Side-chain replacements in a nanobody against a Streptomyces NTF2 family protein

The starting design is a 112-residue nanobody that lies against strands and a neighbouring helix of a nuclear transport factor 2 family protein from the Streptomyces griseus group. It uses all three CDRs and part of its framework. The structures are computed, as is every verdict on whether binding improves, declines or holds, and nothing here is measured.

Target: MDPEVAPDTEPAPSLAELAARLVALTARVTELEDELAVRRLIASYGPAVDSGDAAAAGALWTQDAVYDMDVGVLHGSAGISNMVLGTTHQEIIGGGSAHNIGPALIEVEGGRATAVTYSQIFRGDGDSGFYVWRIAANRWELVRNESGWRIAGRLTRLLDGREEAREILGGAVR

Starting nanobody: EVQLVESGGGLVQAGGSLRLSCVASGITLKNLLLAWYRQPPGNERDWVATIWKKTINYADSVKGRFTVSRDNAKNTLYLQMNSLEPEDTATYYCWDASYGIWGQGTLVTVSS

Predicted starting complex, target first:
Amino acid sequence: MDPEVAPDTEPAPSLAELAARLVALTARVTELEDELAVRRLIASYGPAVDSGDAAAAGALWTQDAVYDMDVGVLHGSAGISNMVLGTTHQEIIGGGSAHNIGPALIEVEGGRATAVTYSQIFRGDGDSGFYVWRIAANRWELVRNESGWRIAGRLTRLLDGREEAREILGGAVR
Amino acid sequence: EVQLVESGGGLVQAGGSLRLSCVASGITLKNLLLAWYRQPPGNERDWVATIWKKTINYADSVKGRFTVSRDNAKNTLYLQMNSLEPEDTATYYCWDASYGIWGQGTLVTVSS
């Protein structure tokens, strides 16, 4: 048996060329699937906390995650679950709320991703309808582990004129 | 391999100062969401500070006494701890949200 095959001509790709194309295509599909998974993860936060499902909300986050907000910091899956179960959050959703997350600007690199979003919290105002309670910029840090994609960090700053929120937004477009 | 390595811990008397370092290898710290945590003996891990670019947040218990800074040329995160109290005794960790990694920790003991 001849251990070496003559070089391929232009009319048909070699087995080696087809293998290389398959590897490249697989990598591209993986990148697209990861971006879709990250987009779904970020979009899931509002429905999870607004539905009052503490377990579902906590499961979106890693055990060691940091959620750093103007009003304080929450830590890990457990911190998020406890927030959802807390009296304050329950009163907010009981009066009607939507934690709206805007479209995400996502960058994926291997098993890690970063994202930037706007967010708004809408609240019920009895018979007067609804009002916008908070408007914020968000930087998200996301990681893929054995269980899938999870939120490892979220930095949220109110768009109240201070520079910090604008720096978050500017990072997405540079 | 991506690693964070803390150093600068030790024994210090109350009222004293200490500067901790966290040196990164395999990653560049400049644009990462980073944090300092501490774990007092026999207790759960407590958040100390978060930094992203020039946006910094501190736990109330350390505000005014601790300062976070980053030296991008040395790829190093710092925690300057002043006016130390016995309650600051803990193992201090640096953490990076982007890669989800922790350092090994450095022990700080504040004696009365």

Numbering runs sequentially along each chain, without an antibody scheme. The nanobody's framework residues Y37, W47 and W102 meet target V66, H75, V73 and D64. Its CDR2 spans target D68, L155 and the helix, while CDR3 reaches E141 and R112.

The first mutant combines L33I in CDR1 with T50W in CDR2. L33 rests against target E141 and G153, and T50 hydrogen-bonds to target D68. The pair is inferior to the starting design by the score, with no reliable binding pose. Tryptophan may be too bulky for the threonine's place, but either replacement could be responsible.

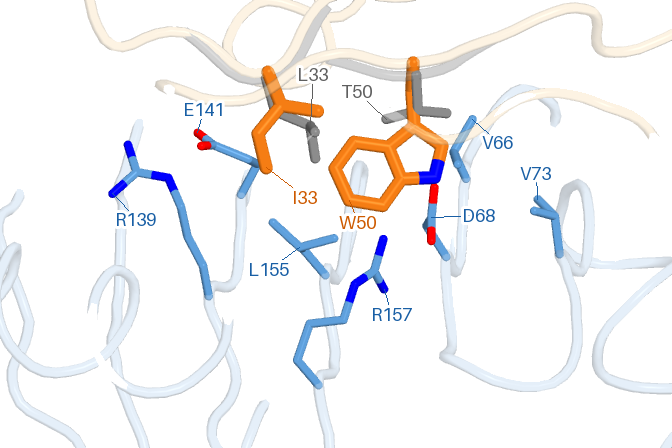
T50W and L33I overlaid on the earlier pose near target V66, D68, E141 and L155, with old side chains gray, new ones orange and target residues blue. These views use one predicted model apiece and draw its polar contacts as dashes; the text goes by what most predictions agree on, which may be fewer bonds.

Next come T55Y and A97W, where T55 touches target E164 and A97 touches target E141. By the score this mutant is inferior, and its placement is uncertain. Two large rings may crowd the interface, though their effects cannot be separated.

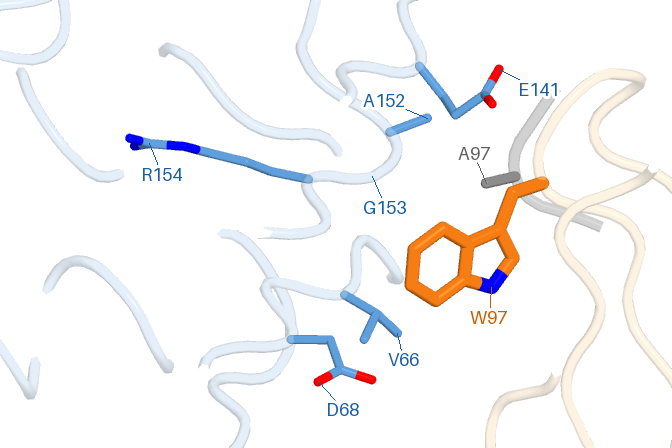
A97W near target V66, D68, E141 and G153.

W52F shrinks a CDR2 ring that lies against target R139, L155, E167 and I168. It is inferior by the score and yields no dependable pose. Phenylalanine probably covers too little of this patch between strands and helix.

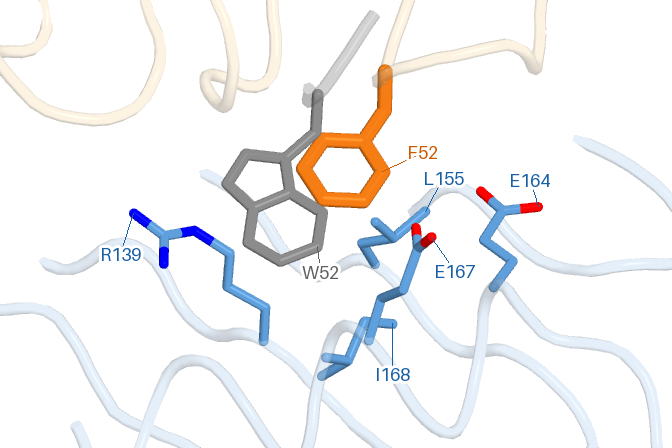
W52F with target R139, L155, E167 and I168.

N57Q lengthens a side chain that hydrogen-bonds to target D68, while the accompanying S98V removes a hydroxyl from a residue bonded to target E141. The score rates the combination inferior, and the model cannot place it confidently. Either polar contact may have been disturbed.

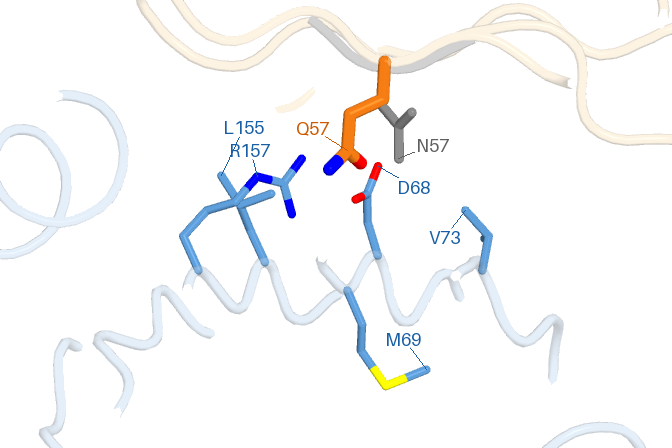
N57Q overlaid on the earlier pose, near target D68, M69 and R157.

Another mutant pairs N31Q with W52K. The backbone of N31 hydrogen-bonds to target R139, which W52 also touches. This is inferior by the score, again without a trustworthy pose. Losing the indole is a plausible cause, given W52F, but N31Q may contribute.

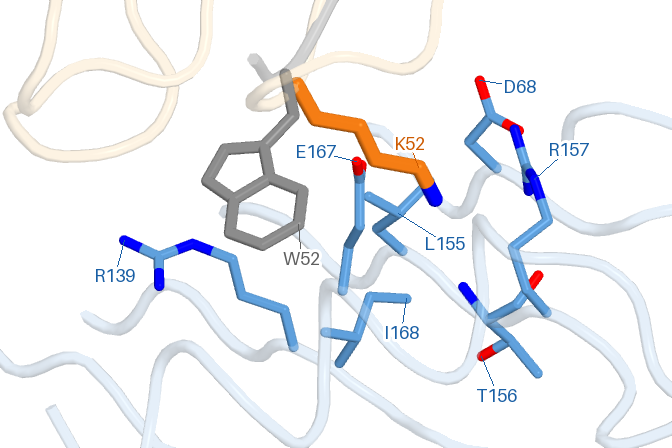
W52K overlaid on the earlier pose, near target R139, L155, E167 and I168.

K53G removes a CDR2 lysine that sits close to the like charge of target R174. The result is inferior by the score, and no convincing complex emerges. The contacts do not explain this, although glycine might loosen the loop beside W52.

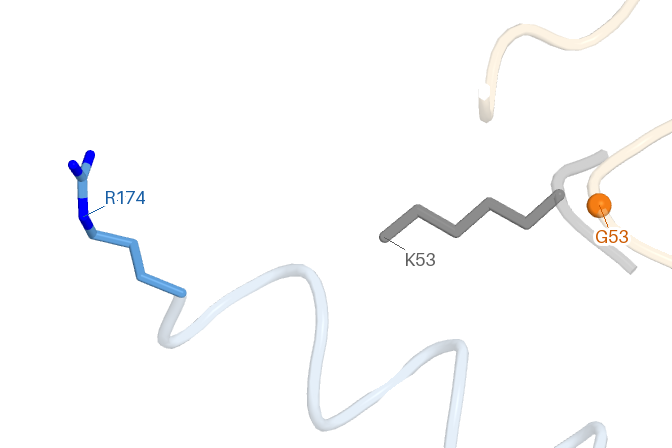
K53G beside target R174.

S98W puts an indole where the CDR3 serine hydrogen-bonds to target E141. By the score it is inferior, with the pose unresolved. Like the S98V pair, it suggests that this spot suits a small hydroxyl side chain.

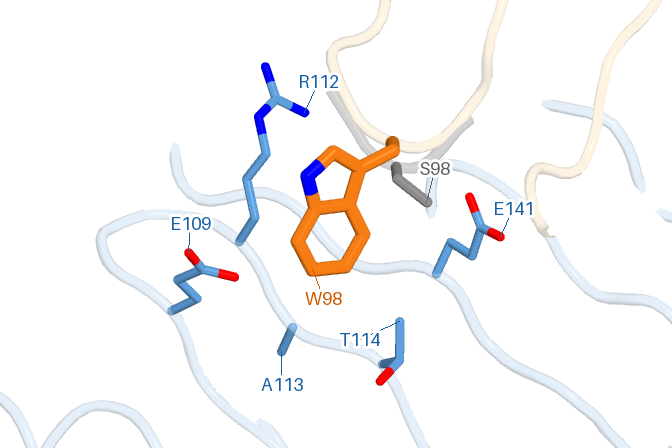
S98W near target R112, T114 and E141.

L33F and N57K alter the leucine against target E141 and G153 and the asparagine bonded to target D68. Together they are inferior by the score and give no credible pose. Lysine might seem a natural partner for aspartate, but it may be too long here, and the pairing leaves the cause open.

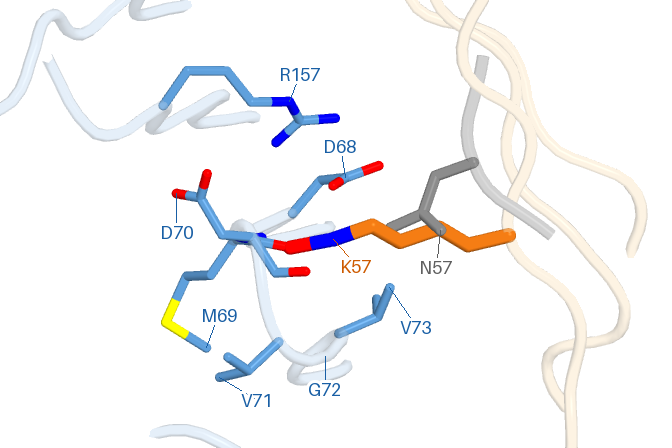
N57K near target D68, M69 and R157.

G100A adds a methyl group to a CDR3 position with no lasting target contact. This mutant is superior by the score and becomes the current lead. A100 touches target V143, while the bond from N31 to target R139 disappears. The gain may come from the small hydrophobic contact or from a stiffer loop.

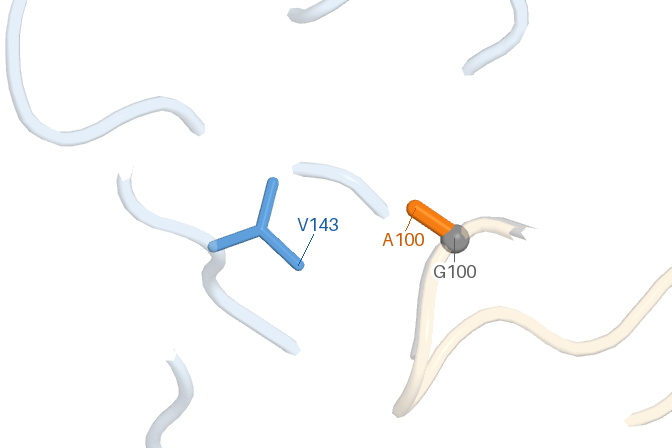
G100A beside target V143.

On that background, T55V swaps a hydroxyl for a methyl at the residue touching target E164. The score finds it superior, so it is carried forward. V55 keeps that contact and adds target L155 and R157. A nonpolar group of similar size probably fits better against the leucine and the aliphatic stems of the charged residues.

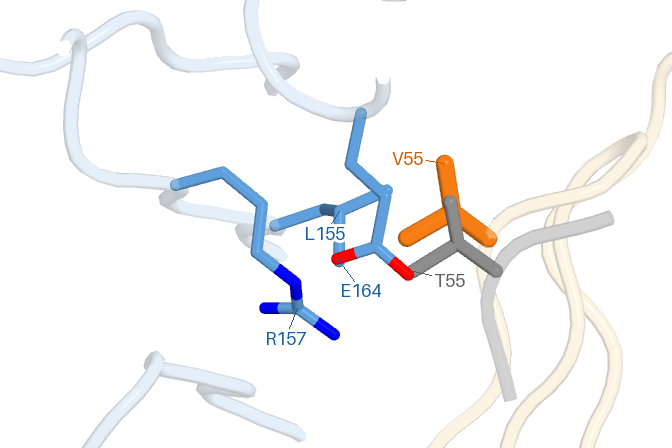
T55V with target L155, R157 and E164.

L33F is now paired with W95F in CDR3. In the current lead, L33 contacts target E141 and G153, and W95 contacts target V66. The mutant is superior by the score, and both replacements stay. F33 additionally reaches target V66, D68 and L155, while F95 keeps V66 and adds D64. The contacts of W47 with target H75 and A97 with target E141 go, as does Y99's hydrogen bond to target R112. The smaller ring at 95 may make room for the larger one at 33, but neither is tested alone. The contrast with the L33F/N57K mutant could reflect the partner replacement or the changed background.

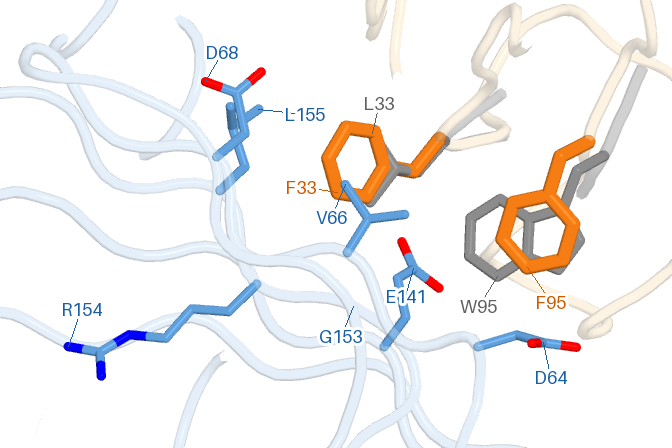
L33F and W95F among target D64, V66, D68, E141, G153 and L155.

T50H replaces the threonine bonded to target D68. It is far inferior to the current lead by the score. H50 still bonds to D68 and also touches V66, but the surroundings shift. Y37 trades its hold on target H75 for a hydrogen bond to the backbone of target D64, and V55 loses target R157. Although W47 and A100 pick up contacts, the ring seems to push the interface into a poorer arrangement.

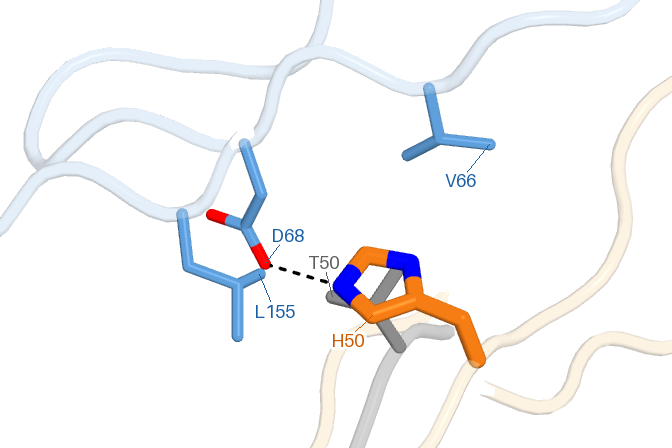
T50H with target V66, D68 and L155.

F95G strips away the ring lying on target D64 and V66. By the score, this is inferior by a wide margin. Glycine makes no persistent contact, F33 loses target L155, Y37 loses target V66, and W102 loses its hydrogen bond to target D64. The ring probably supports its neighbours as well as covering the target.

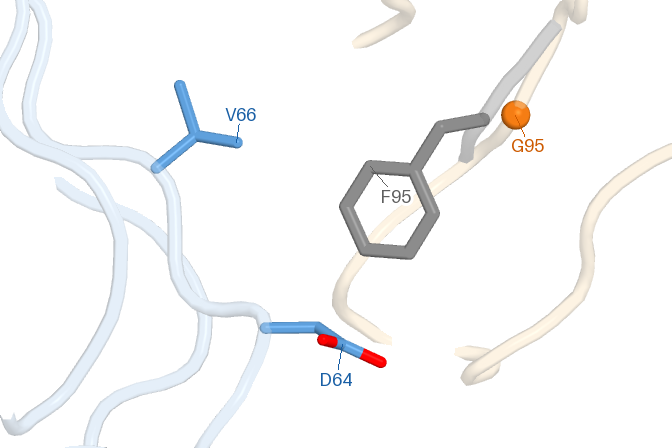
F95G with target D64 and V66.

V55S puts a small polar residue in place of a valine that now touches target L155, R157, E164 and E167. The mutant is inferior by the score. Serine retains only E164, which fits the idea that this position benefits from nonpolar packing.

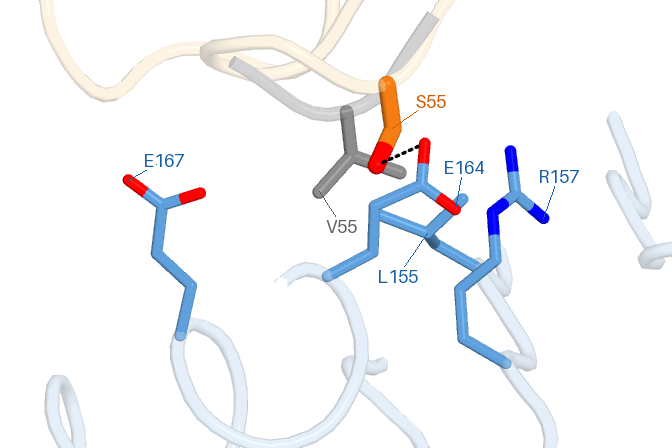
V55S with target L155, R157, E164 and E167.

L32H changes a CDR1 residue that makes no consistent contact with the target. It is about level by the score, and the current lead stands. Histidine makes no regular contact either, which likely explains the indifference.

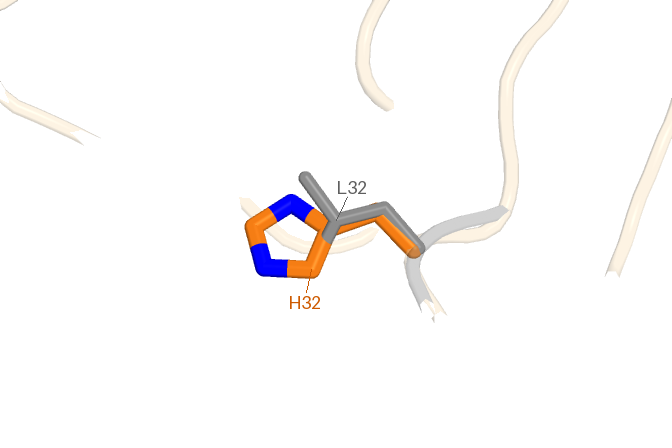
L32H, with no target residue close enough to draw.

The best design overall carries L33F, T55V, W95F and G100A. It is far superior to the start by the score, and its interface is predicted with confidence.

Final nanobody: EVQLVESGGGLVQAGGSLRLSCVASGITLKNLFLAWYRQPPGNERDWVATIWKKVINYADSVKGRFTVSRDNAKNTLYLQMNSLEPEDTATYYCFDASYAIWGQGTLVTVSS

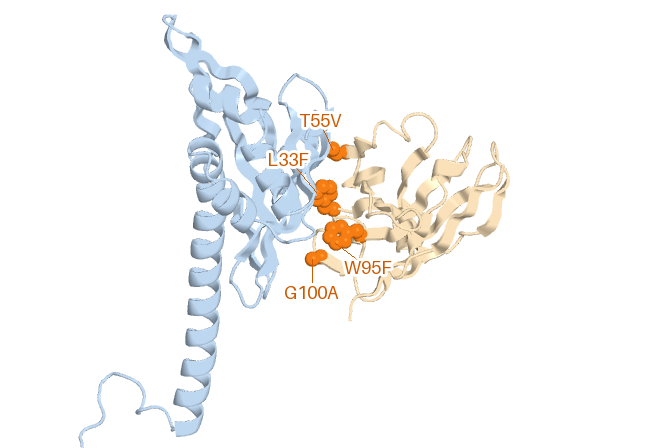
The final complex, with the target pale blue, the nanobody pale orange and side chains that differ from the start as orange spheres.

For this target, the predictions favor aromatic coverage of the strands, with nanobody F33 and F95 around target V66, and W52 across target R139, L155 and the helix. They favor valine at nanobody position 55, against target L155 and R157. Alanine is preferred to glycine at 100, although its contact with target V143 does not persist in the final model.

The target's acidic residues appear to suit compact, neutral hydrogen-bond donors, with T50 and N57 at target D68 and S98 at target E141. Framework Y37 and W102 also hydrogen-bond to target H75 and D64, though neither is varied here. The predictions argue against rings at nanobody positions 50 and 98, a smaller residue at 52, serine at 55, and glycine at 53 or 95.